Biochemist: What is the target, and where does the binder sit?

Structural biologist: It is a YCII-related domain-containing protein. The site spans a helix, a neighboring loop and a strand. All structures and binding outcomes here are computer predictions, not measurements.

Biochemist: The target sequence is: MKYMLLLLSPEDGIPASDTPEGQRLFQEWATALEGMQSAGVLIDSAPLTGASVATTVRVRDGELLITDGPAAEIREQVGGYTLIDCAHLDDALKWAATIPTAKVGSVEVRVVLDTGRSR

Our starting minibinder, 71 residues long, is: SVSDDELYGFAQMFAIKALRMTRERPPSENRAIIERVARELREYAQEKGGEEKQVDAAEATYRQAAYRVLL

Co-folded model of the target and the binder:
Amino acid sequence: MKYMLLLLSPEDGIPASDTPEGQRLFQEWATALEGMQSAGVLIDSAPLTGASVATTVRVRDGELLITDGPAAEIREQVGGYTLIDCAHLDDALKWAATIPTAKVGSVEVRVVLDTGRSR
Amino acid sequence: SVSDDELYGFAQMFAIKALRMTRERPPSENRAIIERVARELREYAQEKGGEEKQVDAAEATYRQAAYRVLL
């Protein structure tokens, strides 16, 4: 099954890359990704720009509405994603727990619906 | 200008690129891949307007992690 791992953190939750803590978290993240790749489960991963520089588009009663910032103002915002293919939810949860975002924020695990493909 | 968060993200992008390149090649090439990708990260971050100290820190963070997980 394919699982979307949404990487959620507060905007001030990730230390700067020039600090020892920032370097440790980067190494933990790289270790988690390498582990998923070696196990053959990693499909894709990318960081996203911060929610503060997002643009949100809505259409209401035929009107195009464009606003600065994220769609919802919530404490933990999406900063990246990891897409994996593994046999069971329990496996996906174990992989999610290895990503350091789970320590400073959260990792939301969602099944990707497959409407025309086996495994 | 480029924020520290954006430079961290750039380092992540290029670490993912290095991971994919090493998957397709013999392990004997991993050091060369790490260093090629480090040069690409520096060039990209400079093109985006990163300051030299910020770019140096992002490149060092990438390189440390890449050597640890790929070598």
């Amino acid at each position: 099954m394919k699982y979307m791992l949404l990487l959620l953190s507060p905007e001030d939750g990730i230390p700067a890359s020039d600090t020892p803590e920032g370097q440790r978290l980067f190494q933990e993240w790289a270790t988690a990704l390498e582990g998923m790749q070696s196990a053959g489960v990693l499909i894709d991963s990318a960081p996203l720009t911060g929610a503060s520089v997002a643009t949100t588009v809505r259409v209401r009663d035929g009107e195009l509405l464009i606003t600065d910032g994220p769609a919802a103002e919530i404490r933990e915002q999406v900063g990246g994603y990891t897409l994996i293919d593994c046999a069971h939810l329990d496996d996906a949860l174990k992989w999610a727990a290895t990503i350091p975002t789970a320590k400073v924020g959260s990792v939301e695990v969602r099944v990707v619906l497959d409407t025309g493909r086996s495994r | 200008s480029v924020s520290d968060d954006e430079l961290y993200g750039f380092a992540q992008m290029f670490a993912i690129k290095a991971l994919r390149m090493t998957r397709e090649r013999p392990p004997s090439e991993n050091r060369a891949i790490i260093e090629r990708v480090a040069r690409e990260l520096r060039e990209y971050a400079q093109e985006k307007g990163g300051e030299e100290k910020q770019v140096d820190a992002a490149e060092a963070t990438y390189r440390q992690a890449a050597y640890r997980v790929l070598l």

How do they meet?

Structural biologist: The binder's first and third helices lie against the target helix carrying F26, W29, A30 and L33. They also reach the target's loop at S17 and D18 and its strand around P47. This design is our initial reference, and any variant that improves on the reference replaces it.

Biochemist: Do G9→A, I16→V, A57→K and L70→E together compromise binding?

Structural biologist: Yes, predicted binding falls sharply. Binder I16 originally rests against target W29, L33 and S45, and binder A57 against target D18, while the other two positions are peripheral. The variant has no reliable placement. Shortening I16 may loosen hydrophobic packing, but no single edit can be blamed.

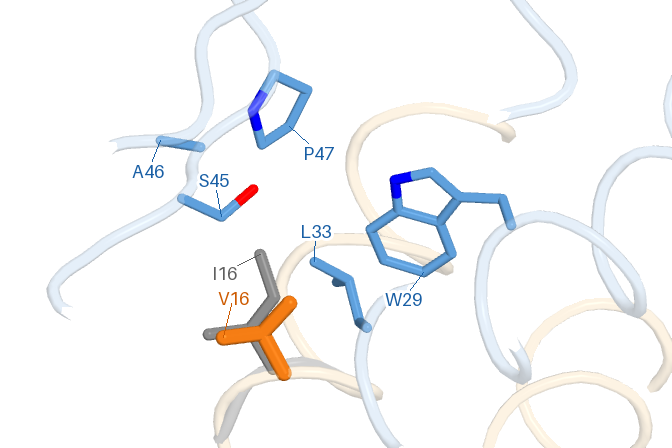
I16→V is overlaid on the reference pose, with the old side chain gray, the new one orange, and target residues including W29, L33 and S45 blue. Throughout, dashed lines are the polar contacts of just the one model drawn; only those that persist from model to model count as bonds in the text.

Biochemist: If G9→I were built, would it beat the reference?

Structural biologist: Probably not; it is predicted to fall far short. The glycine only grazes target P47, and with isoleucine no convincing complex forms. A rigid, beta-branched side chain may fit poorly beside that strand.

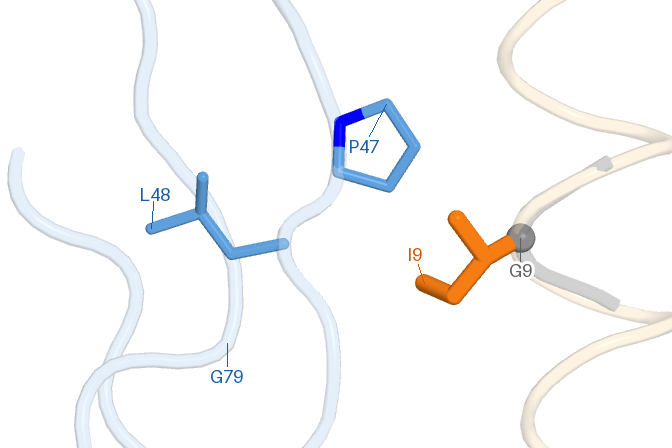
G9→I is overlaid on the reference pose near target P47, L48 and G79.

Biochemist: Should A15→E be avoided?

Structural biologist: Yes, modelled binding drops steeply. The alanine sits against target F26 and W29, and the variant finds no dependable pose. Burying a carboxylate among aromatic rings is probably too costly.

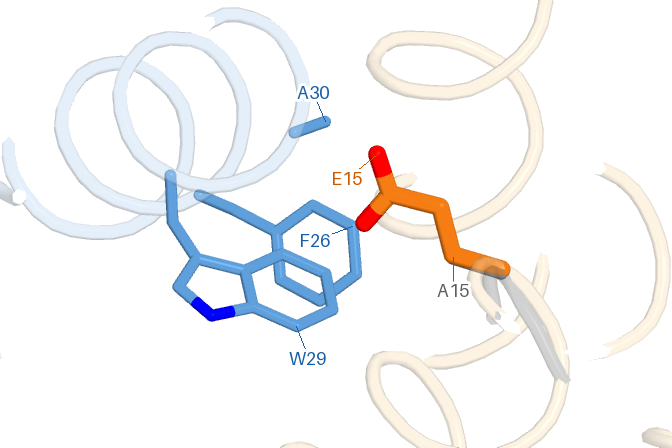
A15→E is superimposed on the reference pose beside target F26, W29 and A30.

Biochemist: With Q12→Y, would the binder hold on more firmly?

Structural biologist: No, much less firmly, by prediction. The glutamine fits among target F26, W29 and P47, whereas tyrosine leaves the docking uncertain. Its ring may be too bulky for that space.

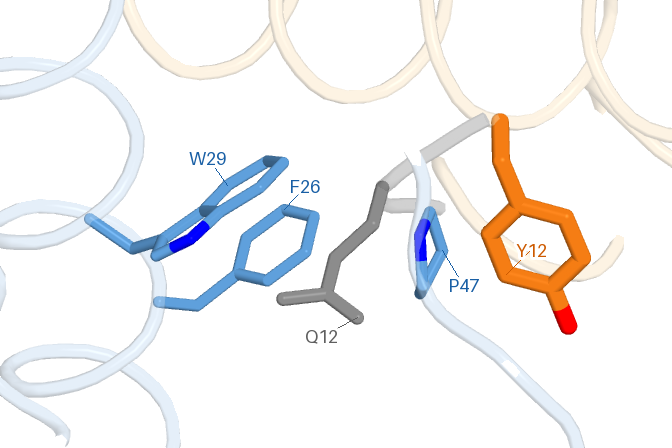
Q12→Y is shown with target F26, W29 and P47.

Biochemist: Consider V69→F. Does it raise, lower or preserve binding?

Structural biologist: It greatly lowers computed binding. This third-helix valine touches target A30, T31 and E34, and the variant cannot be placed reliably. Closely packed helices may need a compact side chain here.

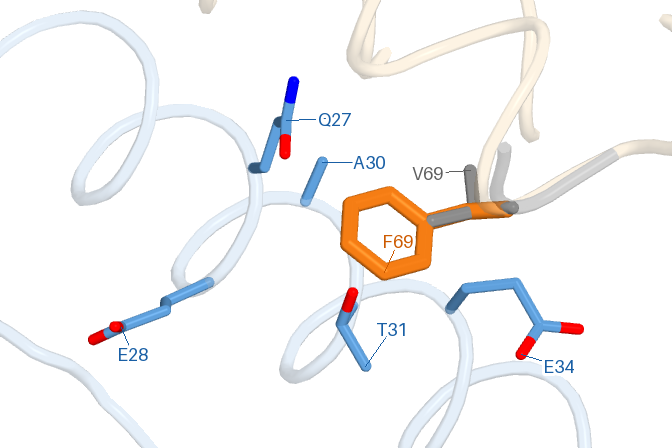
V69→F is overlaid on the reference pose against target A30, T31 and E34.

Biochemist: Do D4→L, L19→T, R23→S and V69→E compromise binding?

Structural biologist: Yes, severely, in the prediction. Binder L19 normally covers target L33, E34 and Q37, and binder R23 also meets Q37. No clear pose remains. Making both L19 and V69 polar plausibly weakens packing on both helices, though the edits aren't separated.

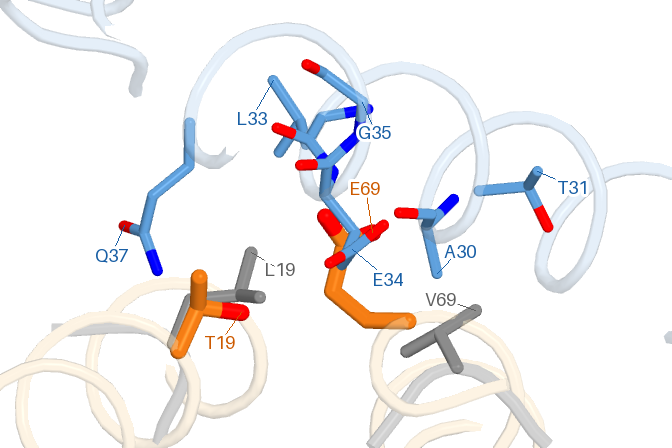
L19→T and V69→E are overlaid on the reference pose near target A30, L33, E34 and Q37.

Biochemist: Would a variant with Q12→F, L19→Y, V69→S and L70→H beat the reference?

Structural biologist: Probably not; expected binding is far weaker. Three side chains that fit against the target helix change together, and the pose becomes uncertain. Phenylalanine at binder position 12 may share tyrosine's problem, but the other edits could contribute.

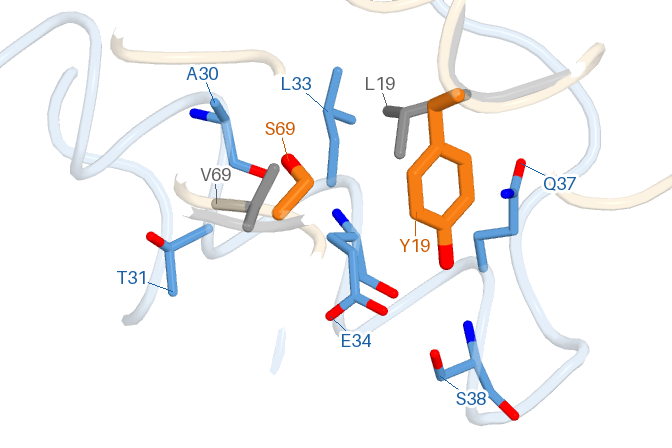
L19→Y and V69→S are superimposed on the reference pose beside target A30, L33, E34 and Q37.

Biochemist: Should D4→R be avoided?

Structural biologist: No, it greatly boosts predicted binding and becomes the reference. The aspartate hardly reaches target A16, whereas arginine lies against it and forms a salt bridge with target D18. Binder T22 also gains a hydrogen bond to target Q37. Better reach to the loop may help, though charge need not be the cause.

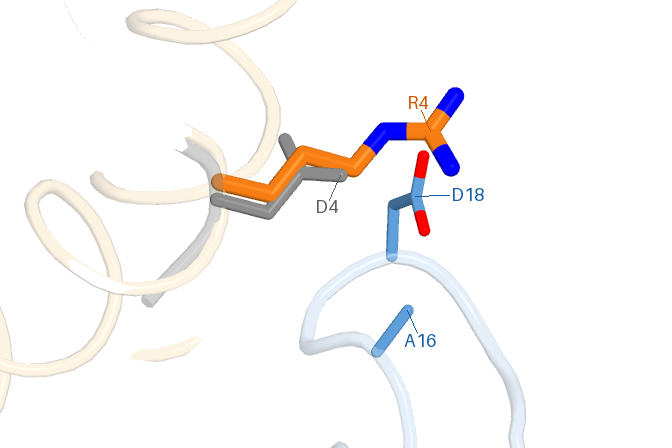
D4→R is shown with target A16 and D18.

Biochemist: Would adding A15→F give a firmer hold?

Structural biologist: Yes, the modelled hold is firmer. Phenylalanine keeps alanine's contacts with target F26 and W29 and adds A30, probably filling that hydrophobic patch more fully. The reference now carries R4 and F15.

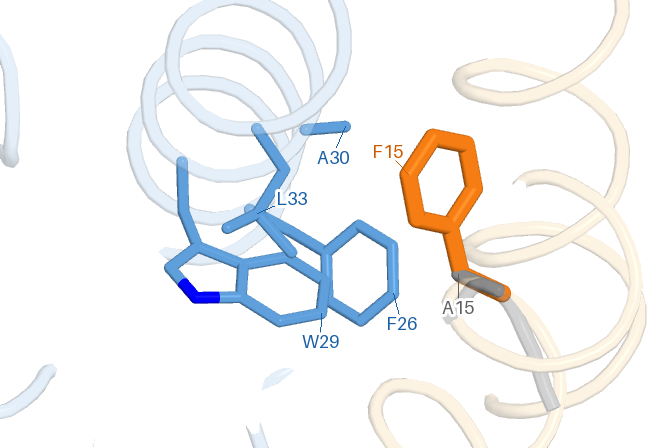
A15→F is shown among target F26, W29, A30 and L33.

Biochemist: Take R4→E. Does binding rise, fall or hold?

Structural biologist: Predicted binding holds about level. The salt bridge gives way to a like charge near target D18, and binder T22 loses its hydrogen bond, while binder Y8 gains one to the backbone of target G22. The bridge therefore seems dispensable in this background. R4 stays.

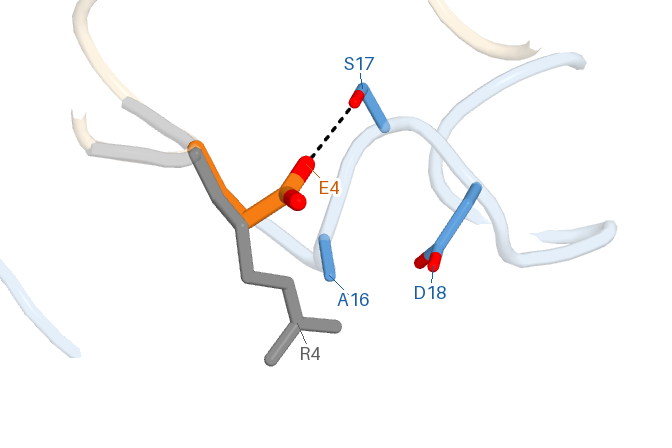
R4→E is shown beside target A16, S17 and D18.

Biochemist: Do R20→T, R23→K, V69→F and L70→Y compromise binding?

Structural biologist: Yes, computed binding is far poorer. Binder position 20 loses its salt bridge to target D44, binder F15 leaves target F26, and hydrogen bonds to target Q37 disappear. In the binder, K23 and F69 keep their predecessors' partners, while Y70 makes no lasting contact. V69→F is a suspect, given its earlier result alone.

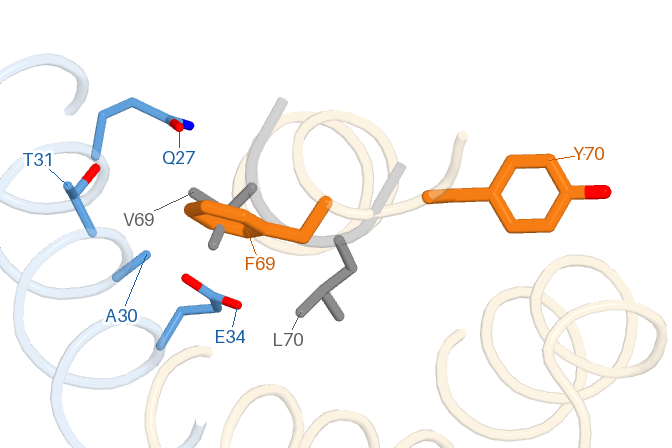
V69→F and L70→Y are shown with target Q27, A30, T31 and E34.

Biochemist: Suppose R4→D, L19→M, T61→V and A65→L were combined. Would that beat the reference?

Structural biologist: Probably not; it is predicted to trail badly. There is no trustworthy pose. The set undoes the helpful arginine, removes the hydroxyl from binder T61, which hydrogen-bonds to the backbone of target S17, and adds bulk where binder A65 meets target F26. Any of these might matter.

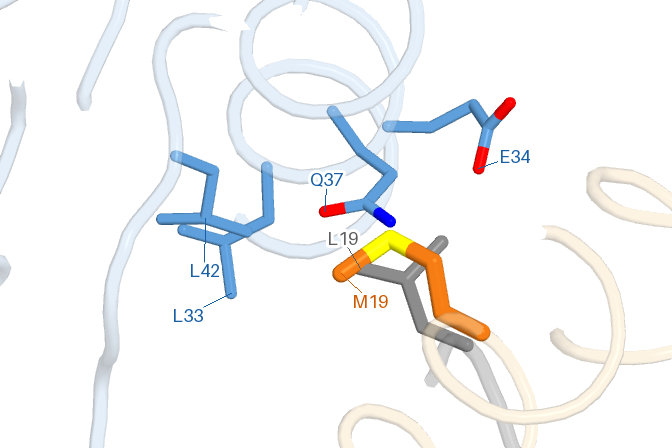
L19→M is shown with target L33, E34, Q37 and L42.

Biochemist: Should the combination Y8→R, I16→R, V69→M and L70→G be avoided?

Structural biologist: Yes, expected binding plunges. Arginines replace side chains lying against target F26, W29 and L33, and no settled pose emerges. Burying charge at binder position 16 is one plausible cause, though it isn't isolated.

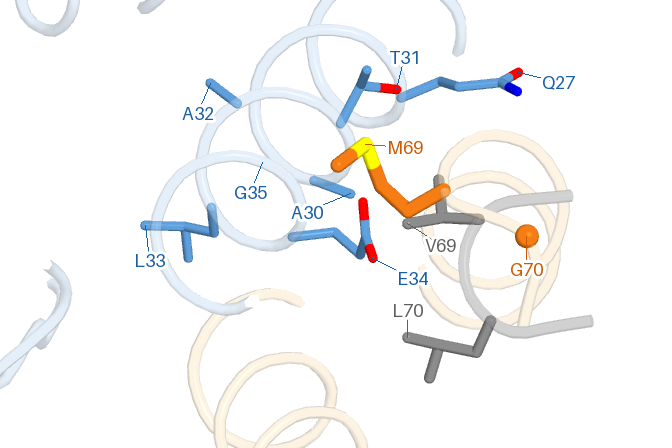
V69→M and L70→G are overlaid on the reference pose near target A30, T31 and E34.

Biochemist: Would L19→N tighten the grip?

Structural biologist: No, the predicted grip is weaker. Asparagine still touches target E34 and Q37, but loses L33 and the backbone hydrogen bond to Q37. Binder R20's salt bridge and T22's hydrogen bond also go. Binder F15 picks up target L33 and binder L70 meets target E34, apparently without making up for leucine's hydrophobic packing.

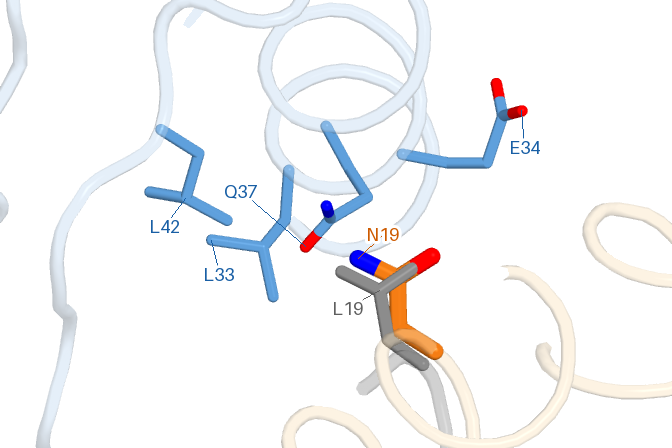
L19→N is shown beside target L33, E34, Q37 and L42.

Biochemist: Consider A11→F. Does it raise, lower or preserve binding?

Structural biologist: It lowers modelled binding substantially. The ring keeps alanine's contact with target F26 and adds S17, but binder T61 loses its hydrogen bond to S17, and binder V69 leaves target A30. The ring may be nudging the third helix out of place.

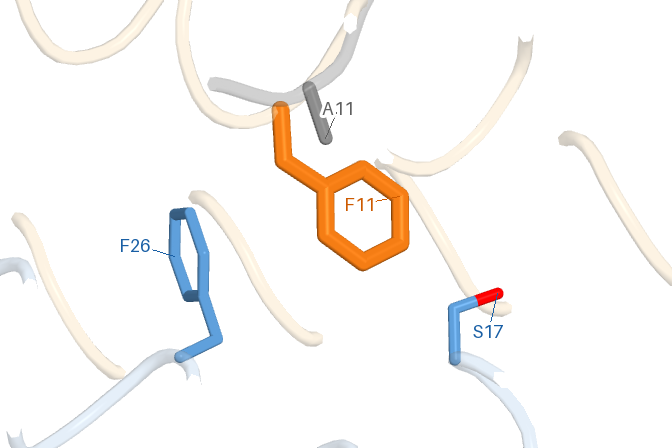
A11→F is shown with target S17 and F26.

Biochemist: Does Y8→S compromise binding?

Structural biologist: No, it roughly matches the reference in predicted binding. Tyrosine touches target S17 and F26 and hydrogen-bonds to F26's backbone. Serine instead bonds to S17's side chain and backbone, perhaps an even trade. The reference keeps Y8.

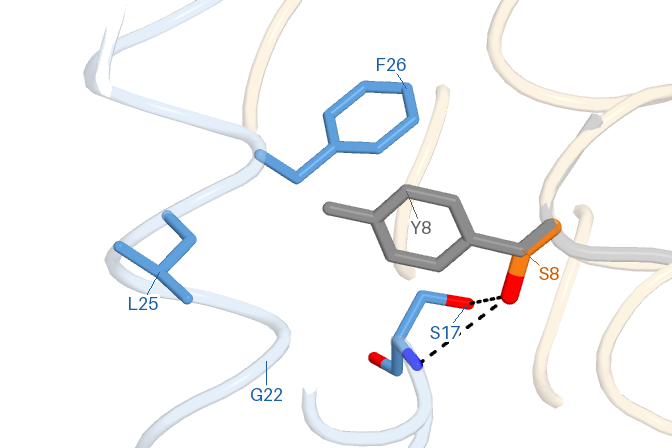
Y8→S is shown with target S17, G22, L25 and F26.

Biochemist: If Q12→P were built, would it outdo the reference?

Structural biologist: Probably not; computed binding is much weaker. Proline keeps glutamine's neighbors, target F26, W29 and P47, yet binder Y8 and F15 both lose F26. Lacking a backbone NH, proline probably distorts the first helix.

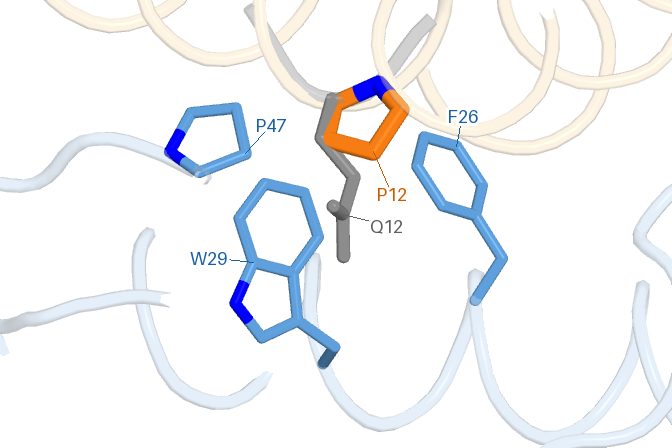
Q12→P is shown among target F26, W29 and P47.

Biochemist: Should R4→W, G9→R, A11→Q and M21→E together be avoided?

Structural biologist: No, they improve predicted binding, and all are carried forward. Binder W4 trades the salt bridge for packing along target A16, S17 and D18. Binder R9 rests on target P47 and hydrogen-bonds to the backbone of L48, perhaps bending where isoleucine cannot. Binder Q11 keeps target F26 and bonds to S17, while position 21 stays off the interface.

In exchange, binder Y8 and L19 lose hydrogen bonds, and binder D5 meets target I14 but approaches the like charges of E11 and D12. No edit can take individual credit.

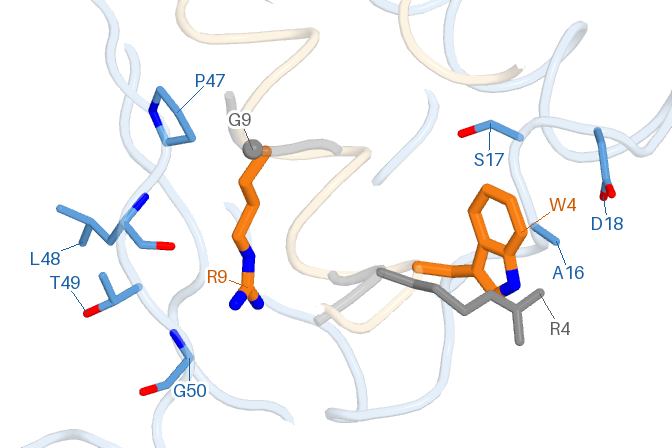
R4→W and G9→R are shown with target A16, S17, D18, P47 and L48.

Biochemist: Which design comes out best overall?

Structural biologist: That one, with predicted binding far above the start. It carries D4→W, G9→R, A11→Q, A15→F and M21→E: SVSWDELYRFQQMFFIKALRETRERPPSENRAIIERVARELREYAQEKGGEEKQVDAAEATYRQAAYRVLL

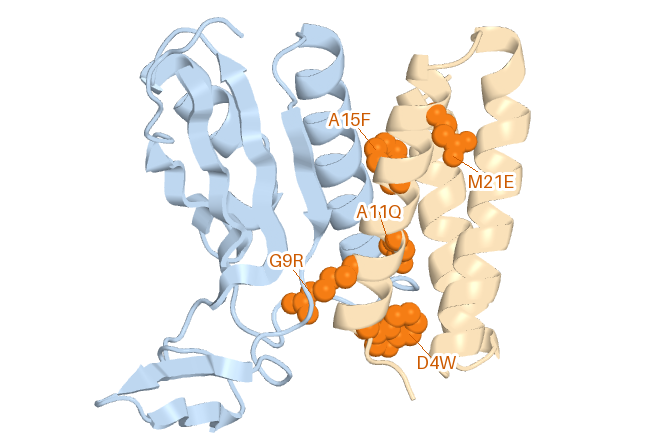
The whole final complex is shown with the target pale blue, the binder pale orange, and side chains that differ from the start as orange spheres.

Biochemist: So what does this target want from a binder?

Structural biologist: The predictions favor hydrophobic cover for target F26, W29, A30 and L33, supplied by binder F15, I16 and L19, with Q12 fitted alongside. On the binder's third helix, they favor compact T61, A65 and V69.

Around that core, the best design has a large side chain at binder position 4 reaching the target loop, flexible hydrogen-bonding residues at 9 and 11, and R20 paired with target D44. Position 4 need not be positive, and position 8 accepts serine as well as tyrosine.

They disfavor isoleucine at binder position 9, phenylalanine at 11 or 69, aromatic rings or proline at 12, negative charge at 15, and a small polar residue at 19. Bulk appears to help only where the target leaves room for it.